# Shaping a helical minibinder against the 24 kDa subunit of NADH dehydrogenase

The starting design is a 92-residue minibinder that lays its second and third helices across the 24 kDa subunit of bacterial NADH dehydrogenase (ubiquinone).

Target: MIRKTIQNILLEFEPKAKNILPALKKTSAVFGYVSEENAKIMAEYFGVSESKIFETASFYDEIRTEKQPDILIQICNSANCTINNSFEIIGEVENLLKIKAGSSASLKFKLEEISCLGRCADGPVMIVNGKIYERVTKSSLHSILEEYL

Starting design: GLQEIIEKYHRKIKKEAKKAIRKIRKARPKKPFDLAILTRREMQKVHRKIMEEALAELRRKGKSYEEKLAVLERVIELYMEEKRKVYKELFN

The predicted pose of the binder on its target:
């Protein structure tokens, strides 16, 4: 198995400003987040400041900038998911796990909002460590979370 | 109508974005990483507040599913425009 490094990812992209976002998306997908160390390397590669790298990365909800927790819970915040009460589901997770979405989590859990990637018709959508749960209700949420407590 | 609701929530987004900028600056983040995390966090709070309030109003006014979806999609577009301005101000 070939070890993936930030240098291997950057070789896929010319060092032009338009490629910063695609490179960040790939880095986040491969490493789980954009670390400070990799952001520094990316900044040097693209000829921009670290500030520009983190500005771009943090603007897009789907690009993580914080280290992976043991259990990552992501809930869609799109318009369709909102109509289907996604923020009520977020609130229930916050209450059950005693955490706040978007802030530093417990040693075990982190709750994040994420832009929907085309599954909004089956909202609310919740992703736990990459596993997709659709049409989540308060009752199904309790069942889902019990597997990770 | 629907346009009046959209304009109302656009004004609320601007107000909440200004509050977020003040809070972020008061926290005095030292590194670009810290500024980025805090800005994302505060703007997600704005997004949640605006979407929850807008949805509640649309429901009170008996709007159809399609009307609610159209309004919320437009409100998200406006939120993203204002978010871009927040980022330009804080990271420049």
């Amino acid at each position: 198995m070939i070890r993936k490094t930030i240098q291997n990812i950057l070789l896929e992209f010319e060092p032009k400003a338009k490629n910063i976002l695609p490179a960040l998306k790939k880095t986040s997908a491969v490493f789980g987040y954009v670390s400070e160390e990799n952001a520094k390397i990316m900044a040097e590669y693209f000829g921009v400041s670290e500030s520009k790298i983190f500005e771009t990365a943090s603007f897009y909800d789907e690009i993580r900038t914080e280290k992976q927790p043991d259990i990552l819970i992501q809930i869609c915040n799109s318009a369709n998911c909102t109509i289907n009460n996604s923020f009520e589901i977020i609130g229930e997770v916050e209450n059950l796990l005693k955490i706040k979405a978007g802030s530093s989590a417990s040693l075990k859990f982190k709750l994040e909002e994420i832009s929907c990637l085309g599954r909004c018709a089956d909202g609310p959508v919740m992703i736990v460590n990459g596993k997709i749960y659709e049409r989540v209700t308060k009752s199904s949420l309790h069942s889902i979370l019990e597997e990770y407590l | 109508g629907l346009q009046e609701i959209i304009e109302k929530y656009h004004r609320k987004i601007k107000k909440e974005a200004k509050k977020a900028i003040r809070k972020i600056r008061k926290a005095r983040p030292k590194k670009p990483f810290d500024l980025a995390i805090l800005t994302r966090r505060e703007m997600q709070k704005v997004h949640r507040k605006i979407m929850e309030e807008a949805l509640a109003e649309l429901r009170r006014k008996g709007k159809s599913y399609e009307e609610k979806l159209a309004v919320l999609e437009r409100v998200i577009e406006l939120y993203m425009e204002e978010k871009r301005k927040v980022y330009k101000e804080l990271f420049n």

One end of this helical pair covers the target's Phe54 and Phe59, and the other rests on its Thr82, Ile83 and Phe87. Between them, polar binder side chains reach toward target loops. Every structure and effect described here comes from prediction, with nothing measured. Each design is built on, and compared with, the best so far, called the template.

## Arg41→Thr/Phe91→Leu

The binder's Arg41 hydrogen-bonds to the backbone of target Gly102, and its Phe91 lies against target Glu55. The pair of changes is predicted to be tolerated, with no gain, so the template stays. Leucine keeps the Glu55 contact while threonine only grazes Gly102, suggesting that neither original side chain is essential here.

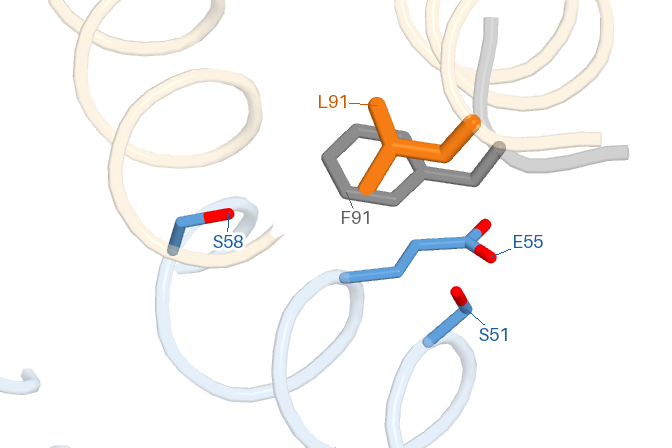
Phe91→Leu near target Ser51, Glu55 and Ser58, with the old side chain gray, the new one orange and target residues blue. Dashes in these pictures mark polar contacts in a single prediction; the text follows the consensus of the predictions, so the two can differ.

## Gln44→Met/Arg48→Lys/Phe91→Tyr

Binder Gln44 hydrogen-bonds to target Asp61, Arg48 touches target Phe87 and forms a salt bridge with Glu94, and Phe91 meets target Glu55. These changes are predicted to be severely damaging. The binder has no reliable placement, so there are no new contacts to read. Losing glutamine's amide and arginine's reach may weaken the polar center, but the effects cannot be separated.

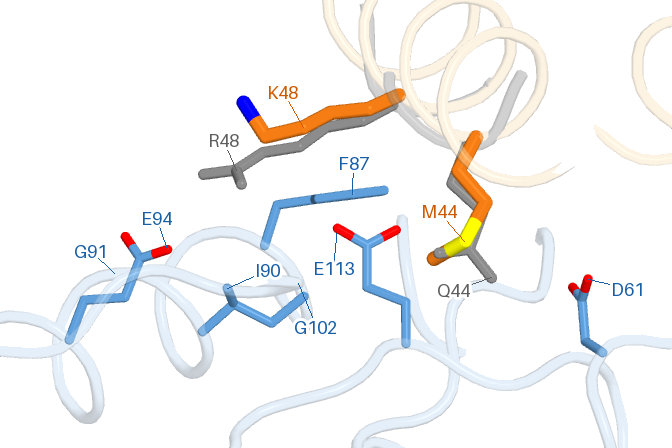
Arg48→Lys and Gln44→Met with target Asp61, Phe87, Glu94 and Glu113.

## His47→Lys/Glu52→Lys/Tyr65→Arg

On the binder, His47 hydrogen-bonds to target Asn77, Glu52 touches target Phe87, and Tyr65 covers target Ile83 while bonding to Asn80. The modelled interface improves, and this design becomes the template. Both lysines keep their predecessors' contacts, and Arg65 stays on Ile83 while bonding to target Asn84. Binder Gln44 and Arg48 also gain polar contacts with target Glu113. Added positive charge may suit a face bearing Glu94 and Glu113, though no single change can take the credit.

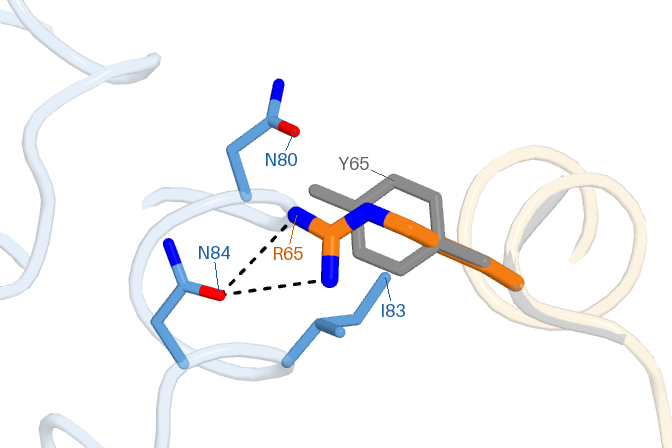
Tyr65→Arg beside target Asn80, Ile83 and Asn84.

## Arg40→Lys/Arg41→Lys

Binder Arg40 hydrogen-bonds to the target backbone at Ala57, Ser58, Tyr60 and Ile63, while Arg41 bonds to target Gly102. Substituting lysines is expected to reduce affinity, and the template is kept. Lys41 preserves its bond, but Lys40 bonds only to the Asp61 and Ile63 backbone. With charge unchanged, the likely difference is arginine's broad guanidinium group, which can serve several carbonyls at once.

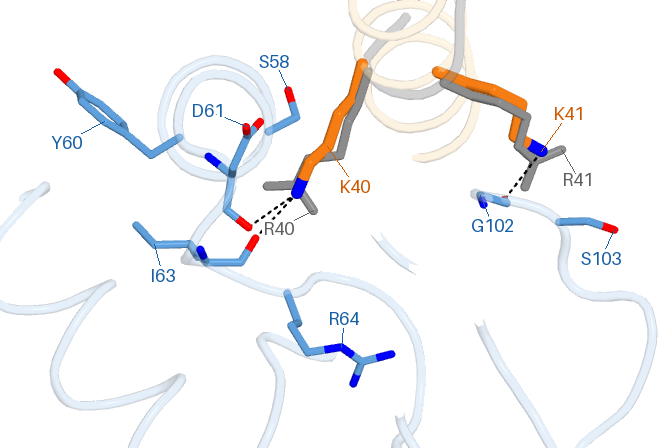
Arg40→Lys and Arg41→Lys with target Ser58, Asp61, Ile63 and Gly102.

## Lys47→Ser/Arg65→Trp

The template's Lys47 bonds to target Asn77, and its Arg65 to target Asn84. With these replacements the modelled interface deteriorates. Serine makes no lasting contact, and tryptophan covers target Ile83 without the hydrogen bond. Both sites seem to prefer a polar group on a longer reach.

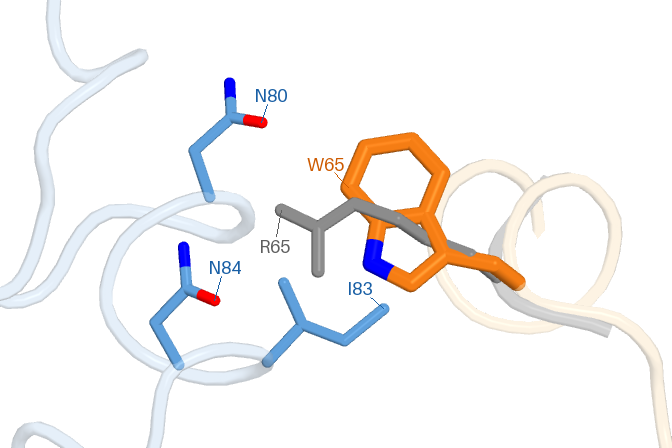
Arg65→Trp beside target Asn80, Ile83 and Asn84.

## Phe33→Ile/Ala36→Met/Arg40→Asn

Binder Phe33 lies against target Glu36 and Phe54, Ala36 also touches Phe54, and Arg40 holds the backbone around target Tyr60. The combination is predicted to be damaging. Isoleucine keeps its contacts and methionine adds target Thr65, but asparagine loses its hold, and binder Gln44 lets go of target Asp61. Extra packing apparently cannot replace the polar network.

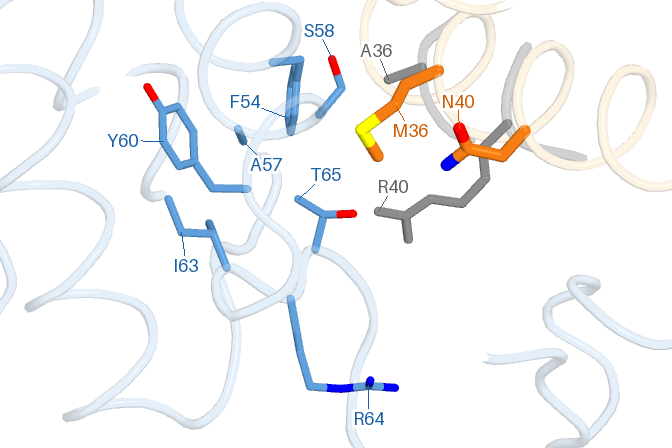
Arg40→Asn and Ala36→Met with target Phe54, Ser58, Ile63 and Thr65.

## Phe33→Leu/Ile37→Ala

Here the binder's Phe33, on target Glu36 and Phe54, is changed along with Ile37, on target Glu66. Predicted affinity is essentially unchanged, and the template stands. Leucine covers the same residues and alanine hardly reaches Glu66, so bulk at these positions seems to matter little.

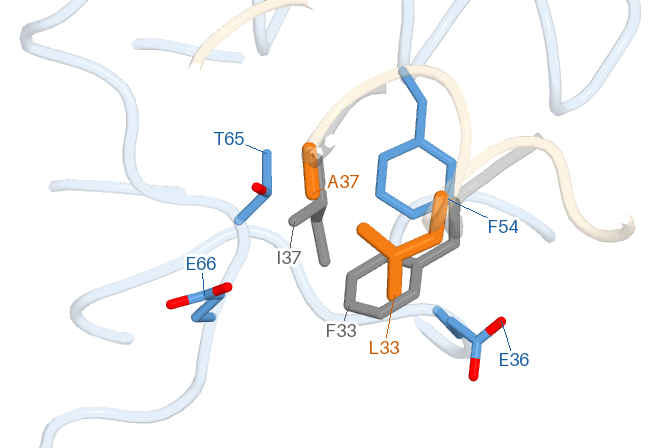
Phe33→Leu and Ile37→Ala with target Glu36, Phe54 and Glu66.

## Pro32→Leu/Phe33→Ser

Early in the second helix, binder Pro32 touches target Ser51, next to Phe33 on target Glu36 and Phe54. These changes are predicted to be advantageous and are carried forward as the new template. Leu32 spreads over target Glu50, Ser51 and Phe54, while Ser33 hydrogen-bonds to Glu36. The backbones of binder Ala36 and Phe91 also bond to target Ser58 and Ser51, respectively. The pair plausibly divides the work well, putting a nonpolar group on the ring and a hydroxyl by the carboxylate.

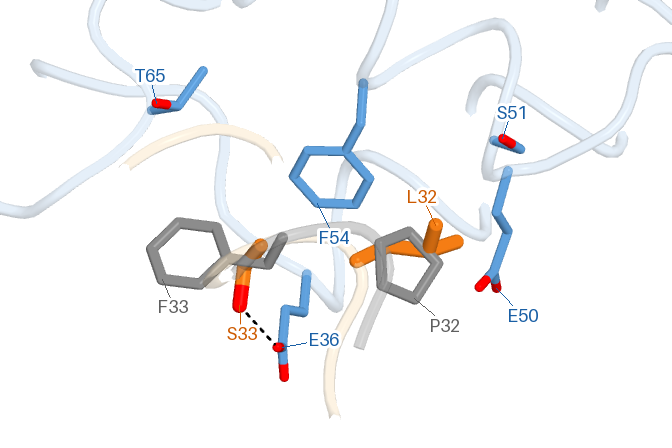
Pro32→Leu and Phe33→Ser with target Glu36, Glu50, Ser51 and Phe54.

## Arg40→Asn/Lys47→Thr/Arg84→Leu

In the template, Arg40 bonds to the backbone around target Tyr60, Lys47 bonds to target Asn77, and Arg84 rests on target Phe59. The modelled interface deteriorates sharply. Leucine still meets Phe59, but asparagine and threonine scarcely reach the target. Shortening both hydrogen-bond donors together is the probable cause.

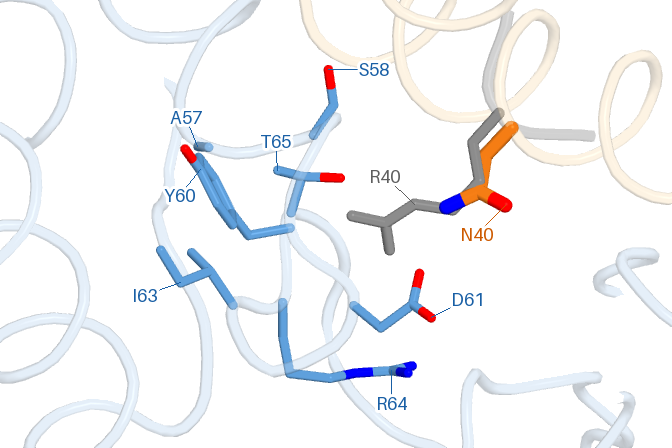
Arg40→Asn facing target Ala57, Ser58, Tyr60, Asp61 and Ile63.

## Leu32→Phe/Lys83→Phe/Arg84→His

Binder Leu32 covers target Glu50, Ser51 and Phe54. Binder Lys83 and Arg84 both lie on target Phe59, with Lys83 also bonding to its backbone and forming a salt bridge with target Asp61. This set is expected to reduce affinity greatly. All the new rings keep the packing, but Phe83 can make neither polar interaction, which makes it the leading suspect.

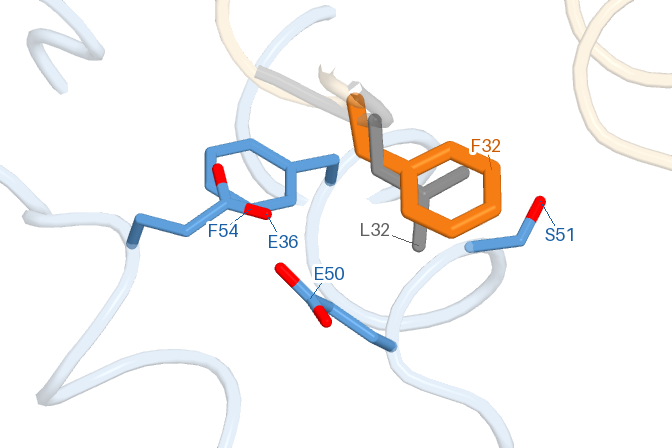
Leu32→Phe with target Glu50, Ser51 and Phe54.

## Arg41→Leu/Leu69→Ile/Phe91→Tyr

The binder's Arg41 bonds to target Gly102, close to the like-charged Lys110. Its Leu69 spans target Ala79, Asn80 and Ile83, and its Phe91 lies on target Phe54 and Glu55. Changing them is predicted to be damaging. Tyrosine keeps its contacts, Leu41 loses the hydrogen bond, and Ile69 touches only Ile83. Since threonine at 41 was tolerated earlier, poorer packing at 69 may be the larger cost.

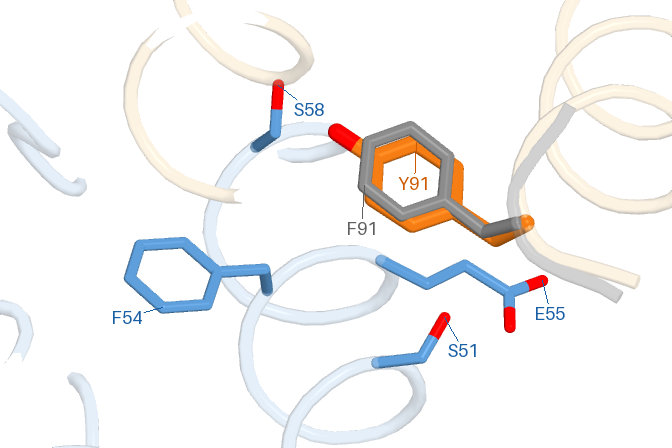
Phe91→Tyr with target Ser51, Phe54 and Glu55.

## Ile37→Leu/Arg40→Gly

Binder Ile37 touches target Glu66, one turn from Arg40 and its bonds to the target backbone. The result is a predicted loss of affinity. Leucine retains Glu66, whereas glycine makes no stable contact and may also loosen the helix, pointing to position 40.

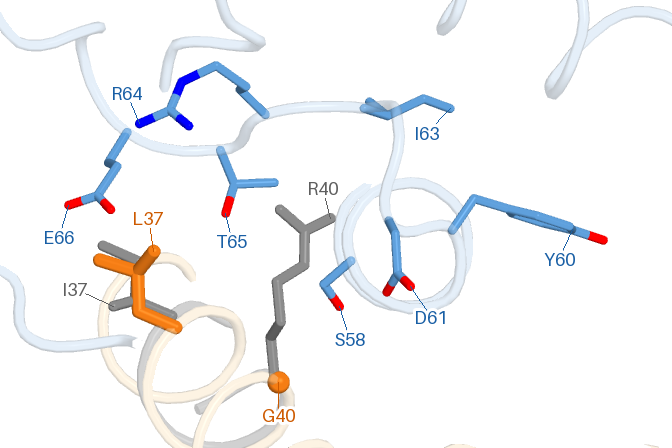
Arg40→Gly and Ile37→Leu with target Ser58, Tyr60, Ile63 and Glu66.

## Lys47→Phe/Lys68→Arg

Binder Lys47 bonds to target Asn77, and Lys68 leans on target Ile83. Here the modelled interface deteriorates. Phenylalanine touches Asn77 and target Phe87 but cannot hydrogen-bond, and arginine only brushes Ile83. Size alone does not appear to satisfy position 47, although either change could contribute.

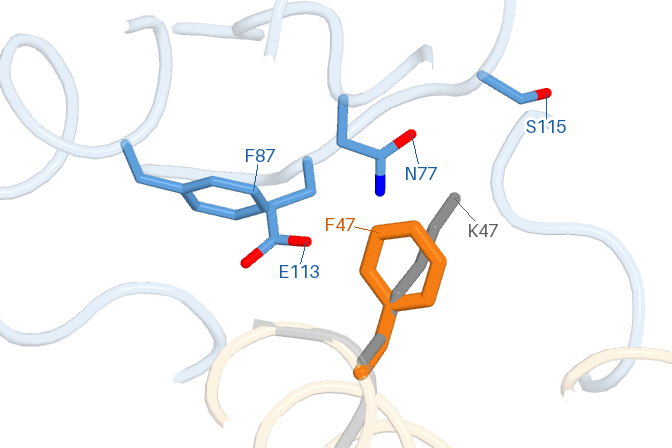
Lys47→Phe among target Asn77, Phe87 and Glu113.

## Leu72→Glu/Lys83→Glu

Binder Leu72 sits against target Ala79, Thr82 and Ile83, while binder Lys83 pairs with target Asp61. Introducing the glutamates is expected to reduce affinity markedly. Glu72 keeps only Ala79, and Glu83 touches target Phe59 without the salt bridge or backbone bond. One carboxylate probably pays for entering a largely nonpolar patch, and the other for approaching an aspartate.

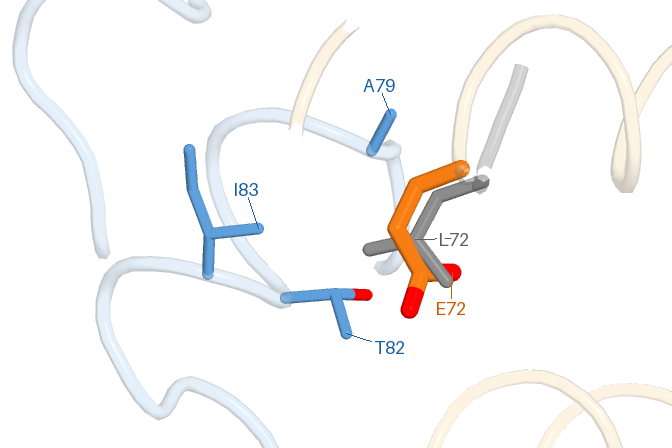
Leu72→Glu against target Ala79, Thr82 and Ile83.

## Ile37→Leu/Arg40→Lys/Arg41→Lys

Binder Ile37 meets target Glu66, Arg40 bonds around target Tyr60, and Arg41 bonds to target Gly102. These changes are predicted to be damaging. Leucine keeps its contact, but Lys40 bonds only to target Ile63 and Lys41 merely touches Gly102. As before, charge seems insufficient without arginine's geometry.

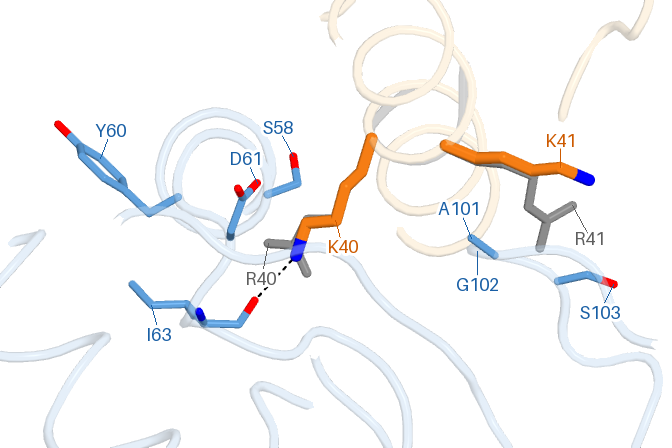
Arg40→Lys and Arg41→Lys with target Ser58, Tyr60, Ile63 and Gly102.

## Arg41→Gln/Lys47→Thr

The binder's Arg41 contacts target Gly102 and Ser103, and its Lys47 bonds to target Asn77. The modelled interface deteriorates, leaving the template in place. Glutamine preserves the Gly102 bond and removes the like charge near target Lys110, but threonine falls short of bonding to Asn77, the likelier source of the loss.

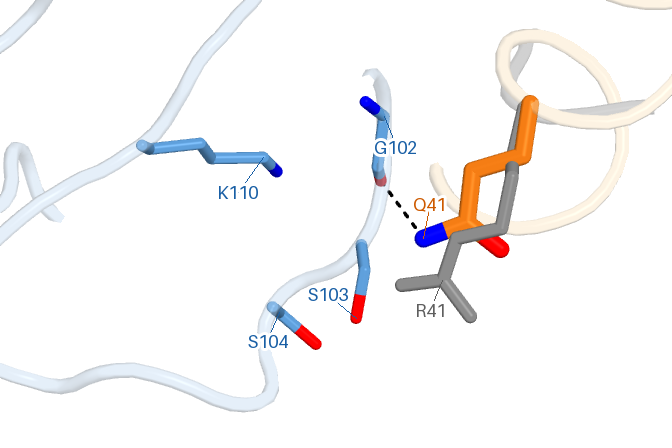
Arg41→Gln near target Gly102, Ser103 and Lys110.

## What this target wants from a binder

The best design carries Pro32→Leu/Phe33→Ser/His47→Lys/Glu52→Lys/Tyr65→Arg. Its interface is confidently modelled and predicted to be far better than the starting one.

Final design: GLQEIIEKYHRKIKKEAKKAIRKIRKARPKKLSDLAILTRREMQKVKRKIMKEALAELRRKGKSREEKLAVLERVIELYMEEKRKVYKELFN

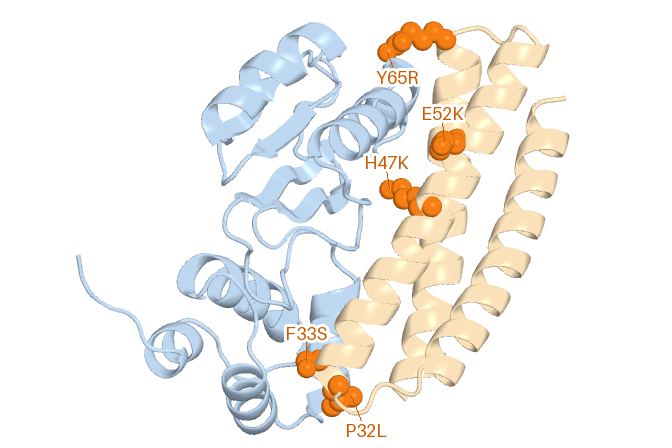
The final complex, with the target pale blue, the binder pale orange and side chains that differ from the start as orange spheres.

The predictions favor long hydrogen-bond donors in the binder's center: Arg40 for the target backbone from Ala57 to Ile63, Lys47 for target Asn77, and Lys83 for target Phe59 and Asp61. Binder Gln44 and Arg48, facing target Asp61 and Glu94, also look worth keeping. Since changes always came in groups, these assignments remain inferences.

At one end, the models favor binder Leu69 and Leu72 on the patch from target Ala79 to Ile83, flanked by Arg65 on target Asn84 and Lys52 on target Phe87. At the other, they favor binder Leu32 on target Phe54, with Ser33 beside target Glu36. Binder positions 37, 41 and 91 appear more forgiving.

The predictions argue against replacing binder Arg40, even with lysine, against short or purely nonpolar side chains at 47, and against acids at 72 and 83. Added aromatic bulk does not appear to make up for a lost hydrogen bond or salt bridge.